# Substitutions in a minibinder against FeoA1

The target is FeoA1 from Rhodospirillales.

Target sequence: MTHQELDGIVTLADLLPSQEAEIVRIETDDTVFKRRMQSLGVVLGTRVSLHRSAPLGDPRIYTLMGYSLGLRNAEARQIRVRVK

Starting binder sequence: GLSKKELRESFEELEEEVAEELGLEKPPLHIDLSDRESILKAIERVKKPGVVIRVYDGPYDEDSDSDYTFVNVNDDGREELIKRLRERAEEVEQ

Here is the predicted structure of the unmutated complex.
Amino acid sequence: MTHQELDGIVTLADLLPSQEAEIVRIETDDTVFKRRMQSLGVVLGTRVSLHRSAPLGDPRIYTLMGYSLGLRNAEARQIRVRVK
Amino acid sequence: GLSKKELRESFEELEEEVAEELGLEKPPLHIDLSDRESILKAIERVKKPGVVIRVYDGPYDEDSDSDYTFVNVNDDGREELIKRLRERAEEVEQ
């Protein structure tokens, strides 16, 4: 809950340009979105970094496993990551 | 935040910037993760460099642009993306 940041766990949308993280889990009631993300490699242990932000800060591009995903900030906020 | 229209435009601009950066050709490849044939066709296209990918899970609806994920693949990630698409195709009912 309020102490989750003690382990370096934040949302993917919280990632800074200098940071790398690992996917922890997807917290969402949207099973279609969850399945889409899992099919694209957003699964426990996958390394991810912030590659680029649109000029207004939303959406952003994240790099994982040699390819990149463009995600809206509302989507990225549903993905928990552990900062390395 | 951004209105729906502003977000869509921002998404498309970012997609175009990445395409120019990586030298990607048009038009984007569309992949419906709920459609096995769509996935199998996509795998064949992804084997070749140079395409921007839009991924959704469900029937295409031109009013539902917000439901896709933009994907770009370089040479290093192509095999991994193909692997995941194959795994997904095996899960999809024929």
């Amino acid at each position: 809950m309020t102490h989750q940041e003690l382990d370096g766990i934040v949302t993917l949308a919280d990632l800074l340009p200098s940071q790398e993280a690992e996917i922890v889990r997807i917290e969402t009631d949207d099973t279609v979105f969850k399945r889409r993300m899992q099919s694209l490699g957003v699964v426990l242990g996958t390394r991810v970094s912030l590659h680029r932000s649109a000029p207004l800060g939303d959406p952003r591009i994240y790099t994982l496993m040699g390819y990149s995903l463009g995600l809206r900030n509302a989507e990225a906020r549903q993905i928990r990551v552990r900062v390395k | 935040g951004l209105s729906k229209k502003e977000l869509r435009e921002s998404f498309e601009e970012l997609e175009e910037e990445v395409a120019e950066e990586l030298g990607l050709e048009k038009p984007p490849l569309h992949i419906d993760l709920s459609d096995r044939e769509s996935i199998l066709k996509a795998i064949e296209r992804v084997k070749k460099p140079g395409v921007v990918i839009r991924v959704y899970d469900g029937p295409y609806d031109e009013d539902s642009d917000s439901d896709y994920t933009f994907v770009n693949v370089n040479d290093d990630g192509r095999e991994e993306l193909i692997k995941r698409l194959r795994e997904r195709a095996e899960e999809v009912e024929q």

All structures and binding effects described here are predicted by computation, not measured in a laboratory.

## D76→K

Q: Binder D76, in helix 3, only grazes target M65 and G66. How does D76→K compare with the template, meaning the best design so far?

A: The variant ranks about the same, so the starting design remains the template. Lysine just brushes target G66, and the reversed charge apparently finds no partner.

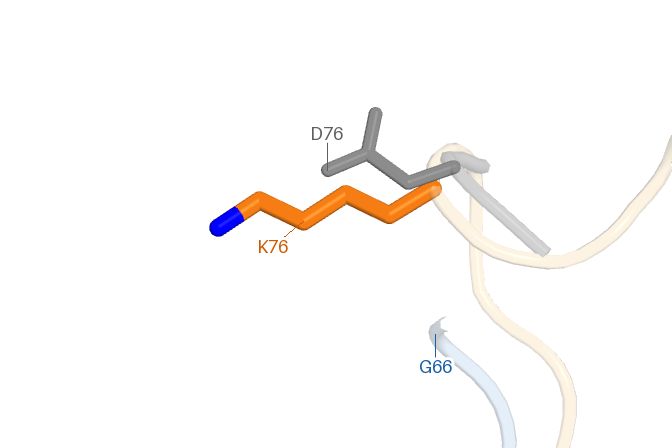
D76→K beside target G66, with the old side chain in gray, the new one in orange and the target in blue. Here and below, any dashes link polar atoms that lie close in one sampled model; the discussion ignores those that don't recur across predictions.

## R84→L

Q: Binder R84, also in helix 3, rests against target G41 and M65. What does R84→L do?

A: It ranks higher and becomes the template. Leucine keeps those contacts and adds target L40, so a nonpolar side chain probably suits this greasy patch better than a charged one. Elsewhere, binder D57 gains a salt bridge to target R36, and binder N72 and R88 gain hydrogen bonds to target S68 and S39, respectively, although binder N74 loses its bond to the target G66 backbone.

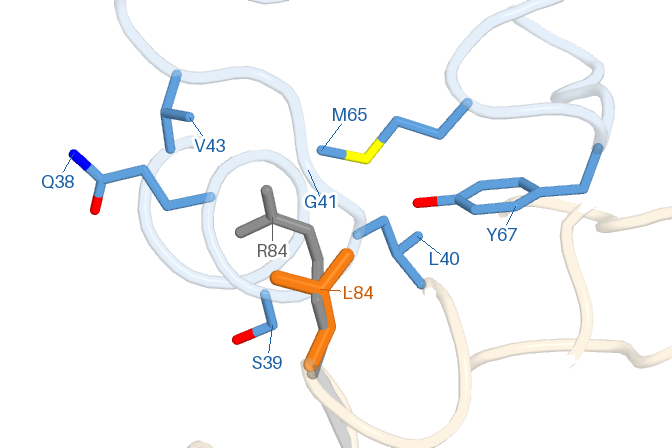
R84→L with target residues including L40, G41, M65 and Y67.

## D76→K with L84 present

Q: In the new template, binder D76 lies against target G66. How does D76→K fare here?

A: This time the variant ranks lower. Lysine hardly reaches target G66, and binder V73 loses target Y67. Aspartate may have more to lose now that its contact is closer.

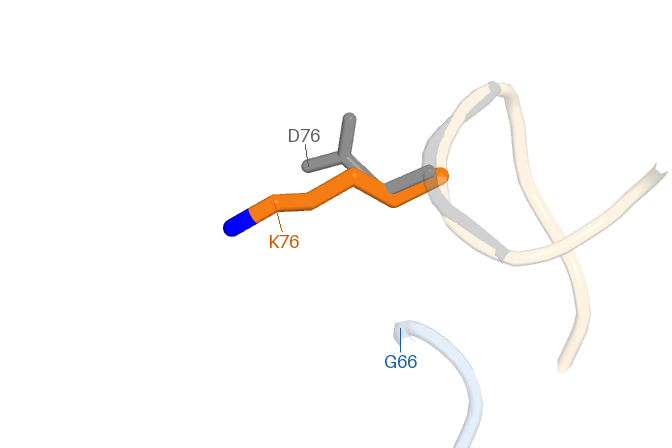
D76→K near target G66.

## F11→E

Q: Binder F11, in helix 1, covers target P59, G70, L71 and R72. What follows from F11→E?

A: The ranking is essentially unchanged, and F11 stays. Glutamate keeps target P59 and forms a salt bridge with R72, but gives up G70 and L71. Binder Y68 also loses a backbone hydrogen bond to target R72. The gain and losses may roughly cancel.

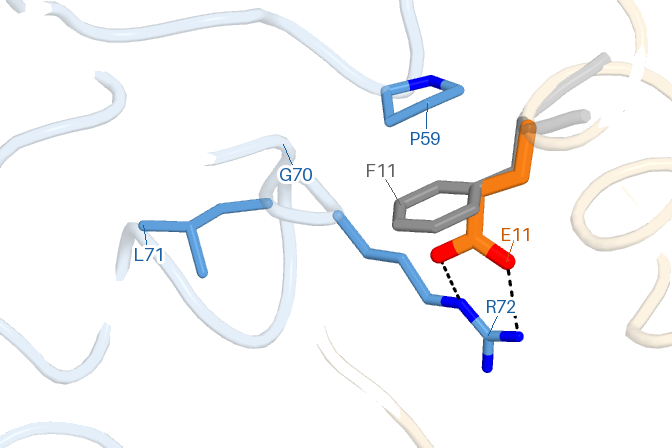
F11→E with target P59, G70, L71 and R72.

## G77→T

Q: Binder G77, in helix 3, sits in light contact with target M65, G66 and Y67. What is the effect of G77→T?

A: The variant ranks far lower. Threonine meets target M65 and G66 and hydrogen-bonds to the M65 backbone, but binder V71 and V73 lose target L69 and Y67, respectively, and the salt bridge from binder D57 to target R36 disappears. Adding a side chain here probably disturbs the surrounding fit.

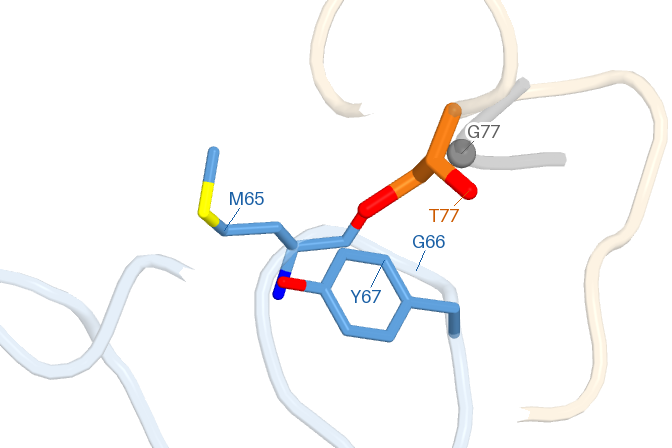
G77→T with target M65, G66 and Y67.

## V71→A

Q: Binder V71, in strand 3, nestles among target L40, Y67 and L69. Where does V71→A rank?

A: It ranks lower than the template. Alanine loses target L40 and only skims Y67, S68 and L69, probably leaving a hydrophobic space underfilled. Binder D57 and N72 also lose their side-chain links to target R36 and S68.

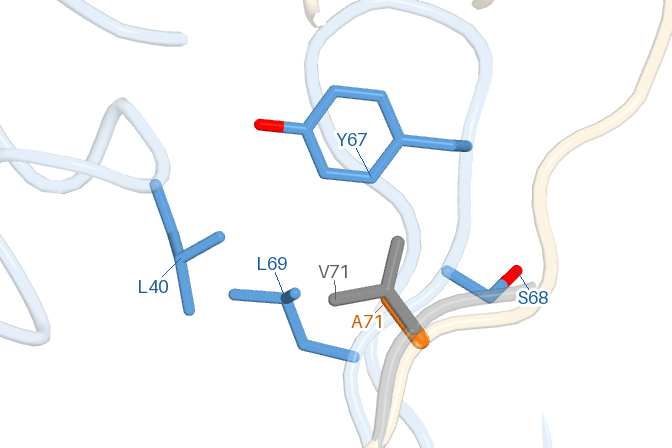
V71→A with target L40, Y67, S68 and L69.

## V18→M + L33→F + E80→K

Q: Binder V18 in helix 1 touches target I61, binder L33 in a loop touches target R36, and binder E80 in helix 3 touches target M65. What happens with V18→M + L33→F + E80→K?

A: Together they rank lower. Methionine adds target H51 and R52, phenylalanine adds target S39 and L40, and lysine keeps target M65. However, binder N72 loses its side-chain hydrogen bond to target S68, and binder V73 loses target Y67. The added bulk may unsettle strand 3, but no single substitution can be blamed.

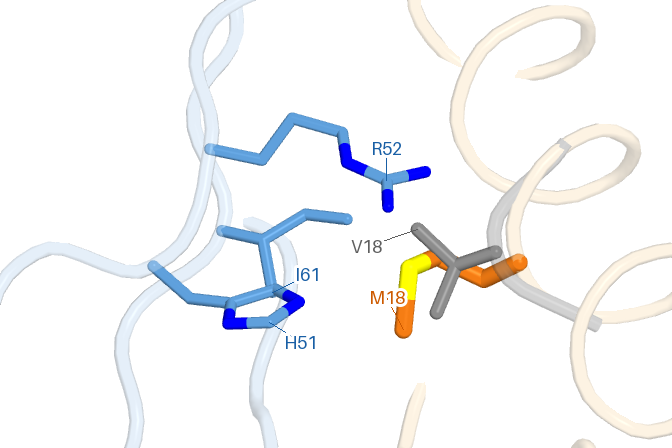
V18→M with target H51, R52 and I61.

## L14→I + F70→Q + E80→S

Q: Binder L14, in helix 1, contacts target R52, A54, P59, R60 and I61. Binder F70, in strand 3, lies against target I61 and G70, pairing backbones with G70, while binder E80 touches target M65. How does L14→I + F70→Q + E80→S compare?

A: The combination ranks higher, and all three substitutions enter the template. Isoleucine trades target P59 and R60 for S53. Glutamine loses target I61 but keeps the backbone pairing, and serine still touches target M65. Binder E21 gains a hydrogen bond to target H51. Helix 1 may sit more comfortably, though the credit cannot be divided among the substitutions.

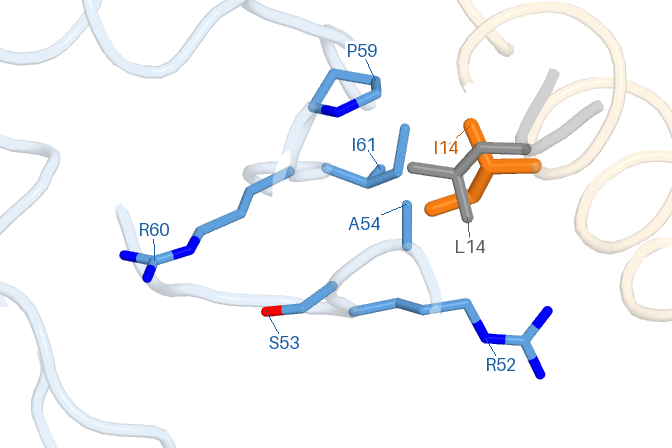
L14→I with target R52, S53, A54, P59, R60 and I61.

## D76→Y

Q: Binder D76 still lies against target G66. What comes of D76→Y?

A: Tyrosine ranks lower. The ring makes only glancing contact with target M65 and G66, and target Y67 exchanges binder V73 for V71. Like lysine, the larger side chain seems to find nothing useful to hold.

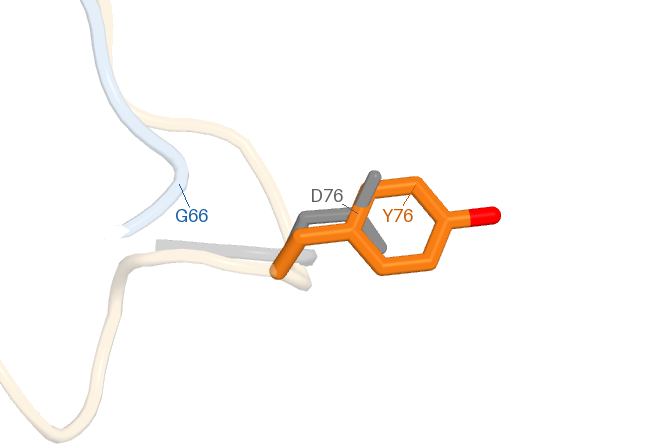
D76→Y near target G66.

## L22→K

Q: Binder L22, in helix 1, has no lasting contact with the target. Does L22→K change the ranking?

A: The variant ranks about level with the template, which keeps L22. Lysine brushes target H51, and binder I14 loses target S53. This position is probably too peripheral to matter much.

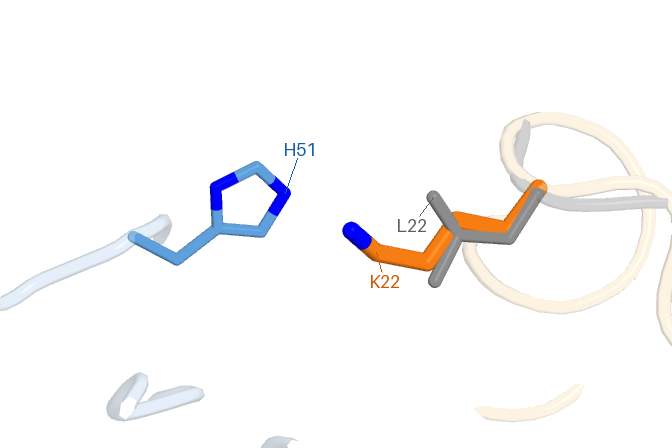
L22→K near target H51.

## G77→S

Q: Binder G77 now forms a backbone-to-backbone hydrogen bond with target G66. How does G77→S fare?

A: It ranks far lower. Serine hydrogen-bonds to the target G66 backbone and contacts G66 and Y67, but target Y67 swaps binder V73 for V71. As with threonine, a new polar contact does not appear to repay the disturbance of a close backbone approach.

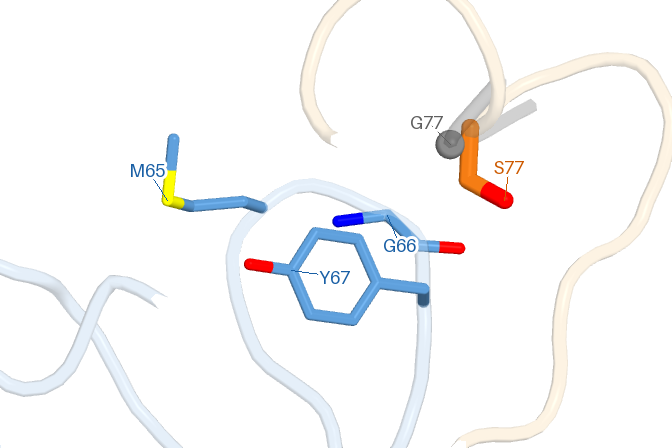
G77→S with target M65, G66 and Y67.

## V55→L

Q: Binder V55, in strand 2, leans on target R36 and L40. What does V55→L do?

A: The result is a lower rank. Leucine retains target L40 but loses R36. Both side chains are hydrophobic, so shape is the likely difference: valine branches close to the backbone, which generally suits strands and may help it meet both partners.

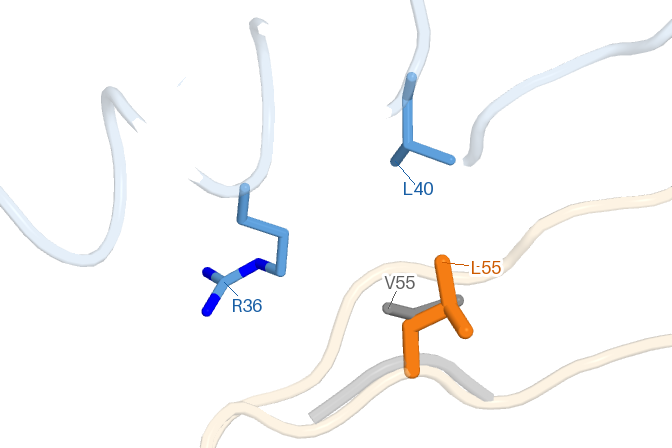
V55→L with target R36 and L40.

## G77→N

Q: Binder G77 is backbone-bonded to target G66 in the template. What is the outcome of G77→N?

A: Asparagine ranks lower. The hydrogen bond disappears, leaving faint contact with target M65 and G66. Target Y67 again swaps binder V73 for V71, and binder L84 loses target L40, suggesting that helix 3 is displaced. The contacts do not explain why the smaller serine and threonine cost more.

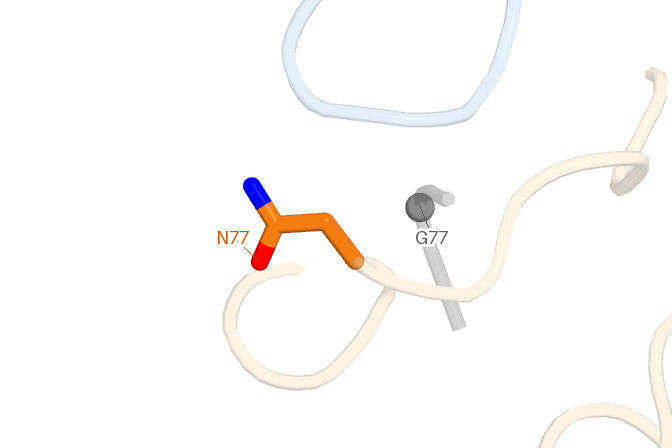
G77→N, with the old binder laid onto the new pose and no target residue close enough to be drawn.

## V71→F

Q: Binder V71 sits against target L40 and L69. How does V71→F rank?

A: It ranks far lower than the template. Phenylalanine keeps both partners and adds target Y67, but binder V73 loses that tyrosine, and binder E21 and N72 lose their side-chain hydrogen bonds to target H51 and S68. With alanine also ranking lower, the space appears to fit a side chain of about valine's size.

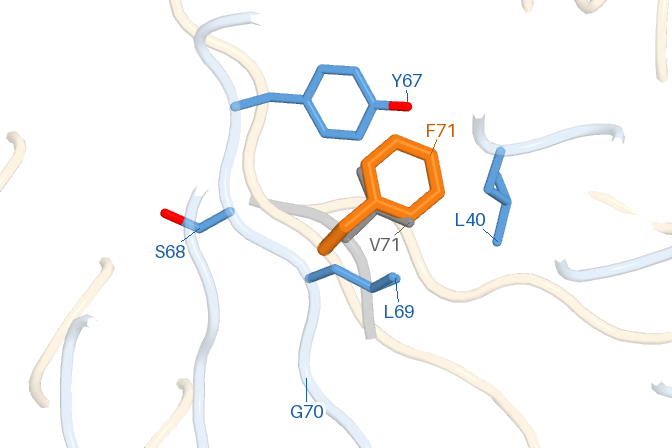
V71→F with target L40, Y67, S68, L69 and G70.

## L7→K

Q: Binder L7, in helix 1, rests on target D58 and R72. What happens with L7→K?

A: The variant ranks lower. Lysine makes no persistent target contact, even with the acidic D58, and may be repelled by R72. Binder L2 loses target D58, and binder S10 loses its hydrogen bond to that residue's backbone, so leucine probably helps anchor this end of the helix.

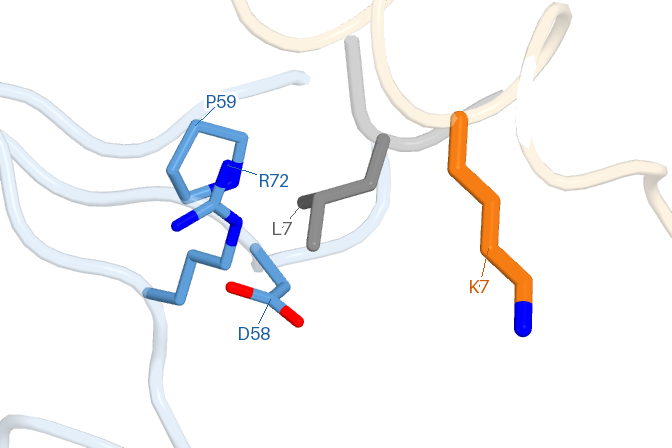
L7→K with target D58, P59 and R72.

## D67→T

Q: Binder D67, in a loop, forms a salt bridge with target R72 but also sits near the like charge of target E75. What is the effect of D67→T?

A: The rank hardly moves, and D67 is retained. Threonine still touches target R72. Removing the charge removes both an attraction and a repulsion, which may offset each other.

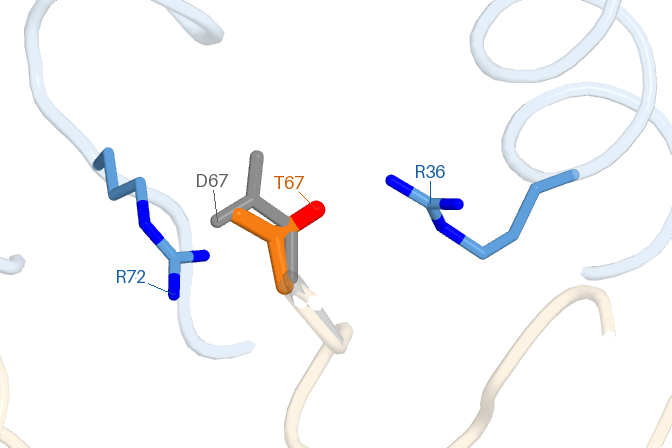
D67→T with target R36 and R72.

## T69→L

Q: Binder T69, in strand 3, hydrogen-bonds to target R36 and fits against target M37, L40 and L69. How does T69→L compare?

A: Leucine ranks far lower. It touches target R36 and M37 but loses the hydrogen bond and the contacts with L40 and L69. Binder V71 also loses target L69, and binder D57 loses its salt bridge to target R36. The site probably needs threonine's compact shape, its hydroxyl, or both.

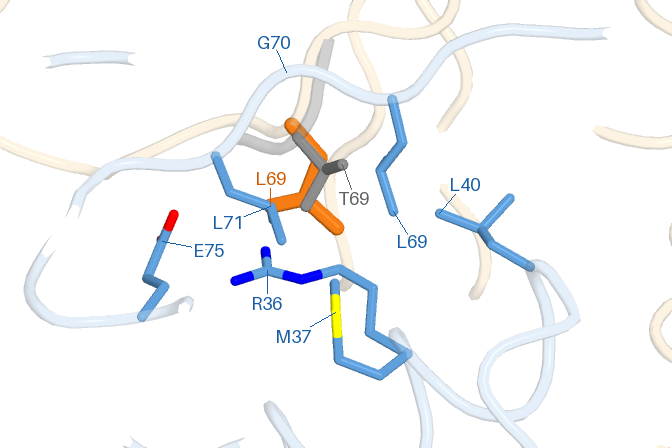
T69→L with target residues including R36, M37, L40 and L69.

## T69→D

Q: Binder T69 offers a hydroxyl to target R36 and nonpolar contact to target M37, L40 and L69. What follows from T69→D?

A: This variant ranks lower. Aspartate forms salt bridges with target R36 and R72 and touches target L71, but abandons threonine's hydrophobic partners and approaches the negative target E75. Binder V55 loses target R36 and L40, and binder D57 loses its salt bridge. The new charge pairs apparently cannot replace that fit.

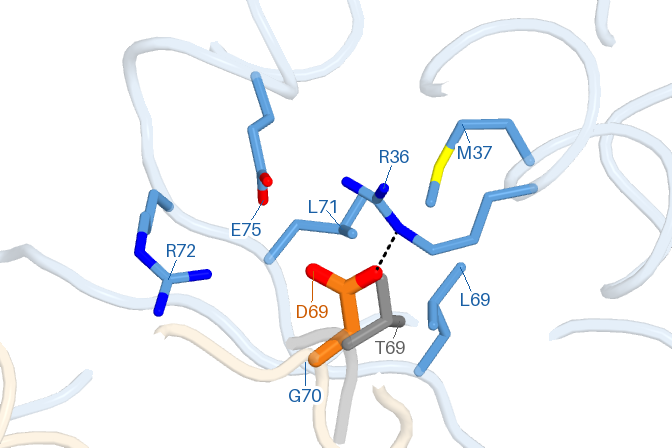
T69→D with target residues including R36, M37, L69, R72 and E75.

## F11→E with I14, Q70 and S80 present

Q: Binder F11 still covers target P59, G70, L71 and R72. How does F11→E fare in this template?

A: It ranks higher and is carried forward. Glutamate again keeps target P59 and forms a salt bridge with R72, while binder R8 comes near that same positive residue. Binder Y68 does not lose a hydrogen bond this time, which may matter, but the contacts do not fully explain the different outcome. A substitution's value evidently depends on the sequence around it.

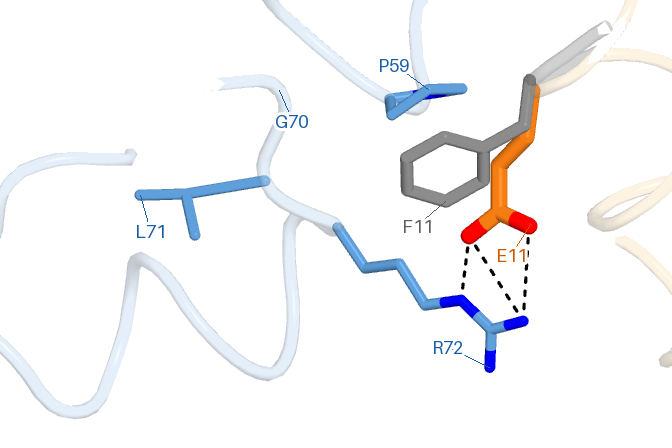
F11→E with target P59, G70, L71 and R72.

## The resulting design

The best design carries F11→E + L14→I + F70→Q + E80→S + R84→L. It ranks far higher than the start, and its interface is predicted with confidence.

Final binder sequence: GLSKKELRESEEEIEEEVAEELGLEKPPLHIDLSDRESILKAIERVKKPGVVIRVYDGPYDEDSDSDYTQVNVNDDGRESLIKLLRERAEEVEQ

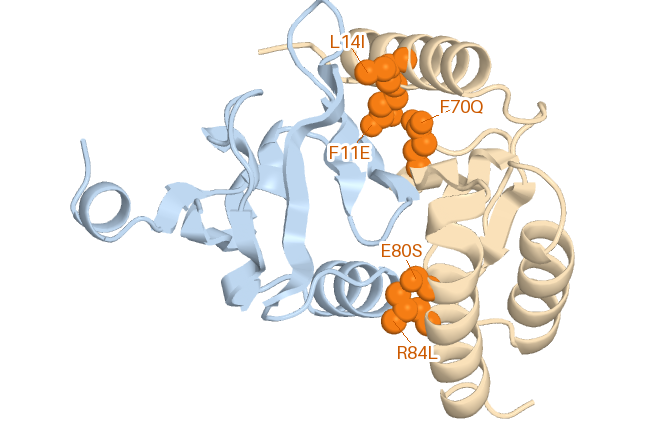
The final complex, with the target in pale blue, the binder in pale orange and side chains that differ from the start as orange spheres.

## What FeoA1 wants from a binder

The predictions favor a binder strand paired with the target's strand, through backbone hydrogen bonds from binder positions 70 and 72 to target G70 and S68. Around it, they favor compact, branched side chains: threonine at binder 69 for target R36 and its hydrophobic neighbors, valine at binder 71 for target L40 and L69, and valine at binder 55 for target R36 and L40.

In binder helix 3, the preferred residues are glycine at 77, close to target G66, aspartate at 76, and leucine at 84 against target L40 and M65. In binder helix 1, leucine at 7 is favored against target D58 and R72. Glutamate at 11 pairs with target R72, though it ranks higher only with I14, Q70 and S80 present, and those three are supported only as a group.

The predictions argue against adding a side chain at binder 77, shrinking or enlarging V71, lengthening V55, replacing T69 with leucine or aspartate, and placing lysine at 7. They also caution against new contacts that displace existing ones: many lower-ranking variants lose the contact between binder V73 and target Y67, or the salt bridge between binder D57 and target R36.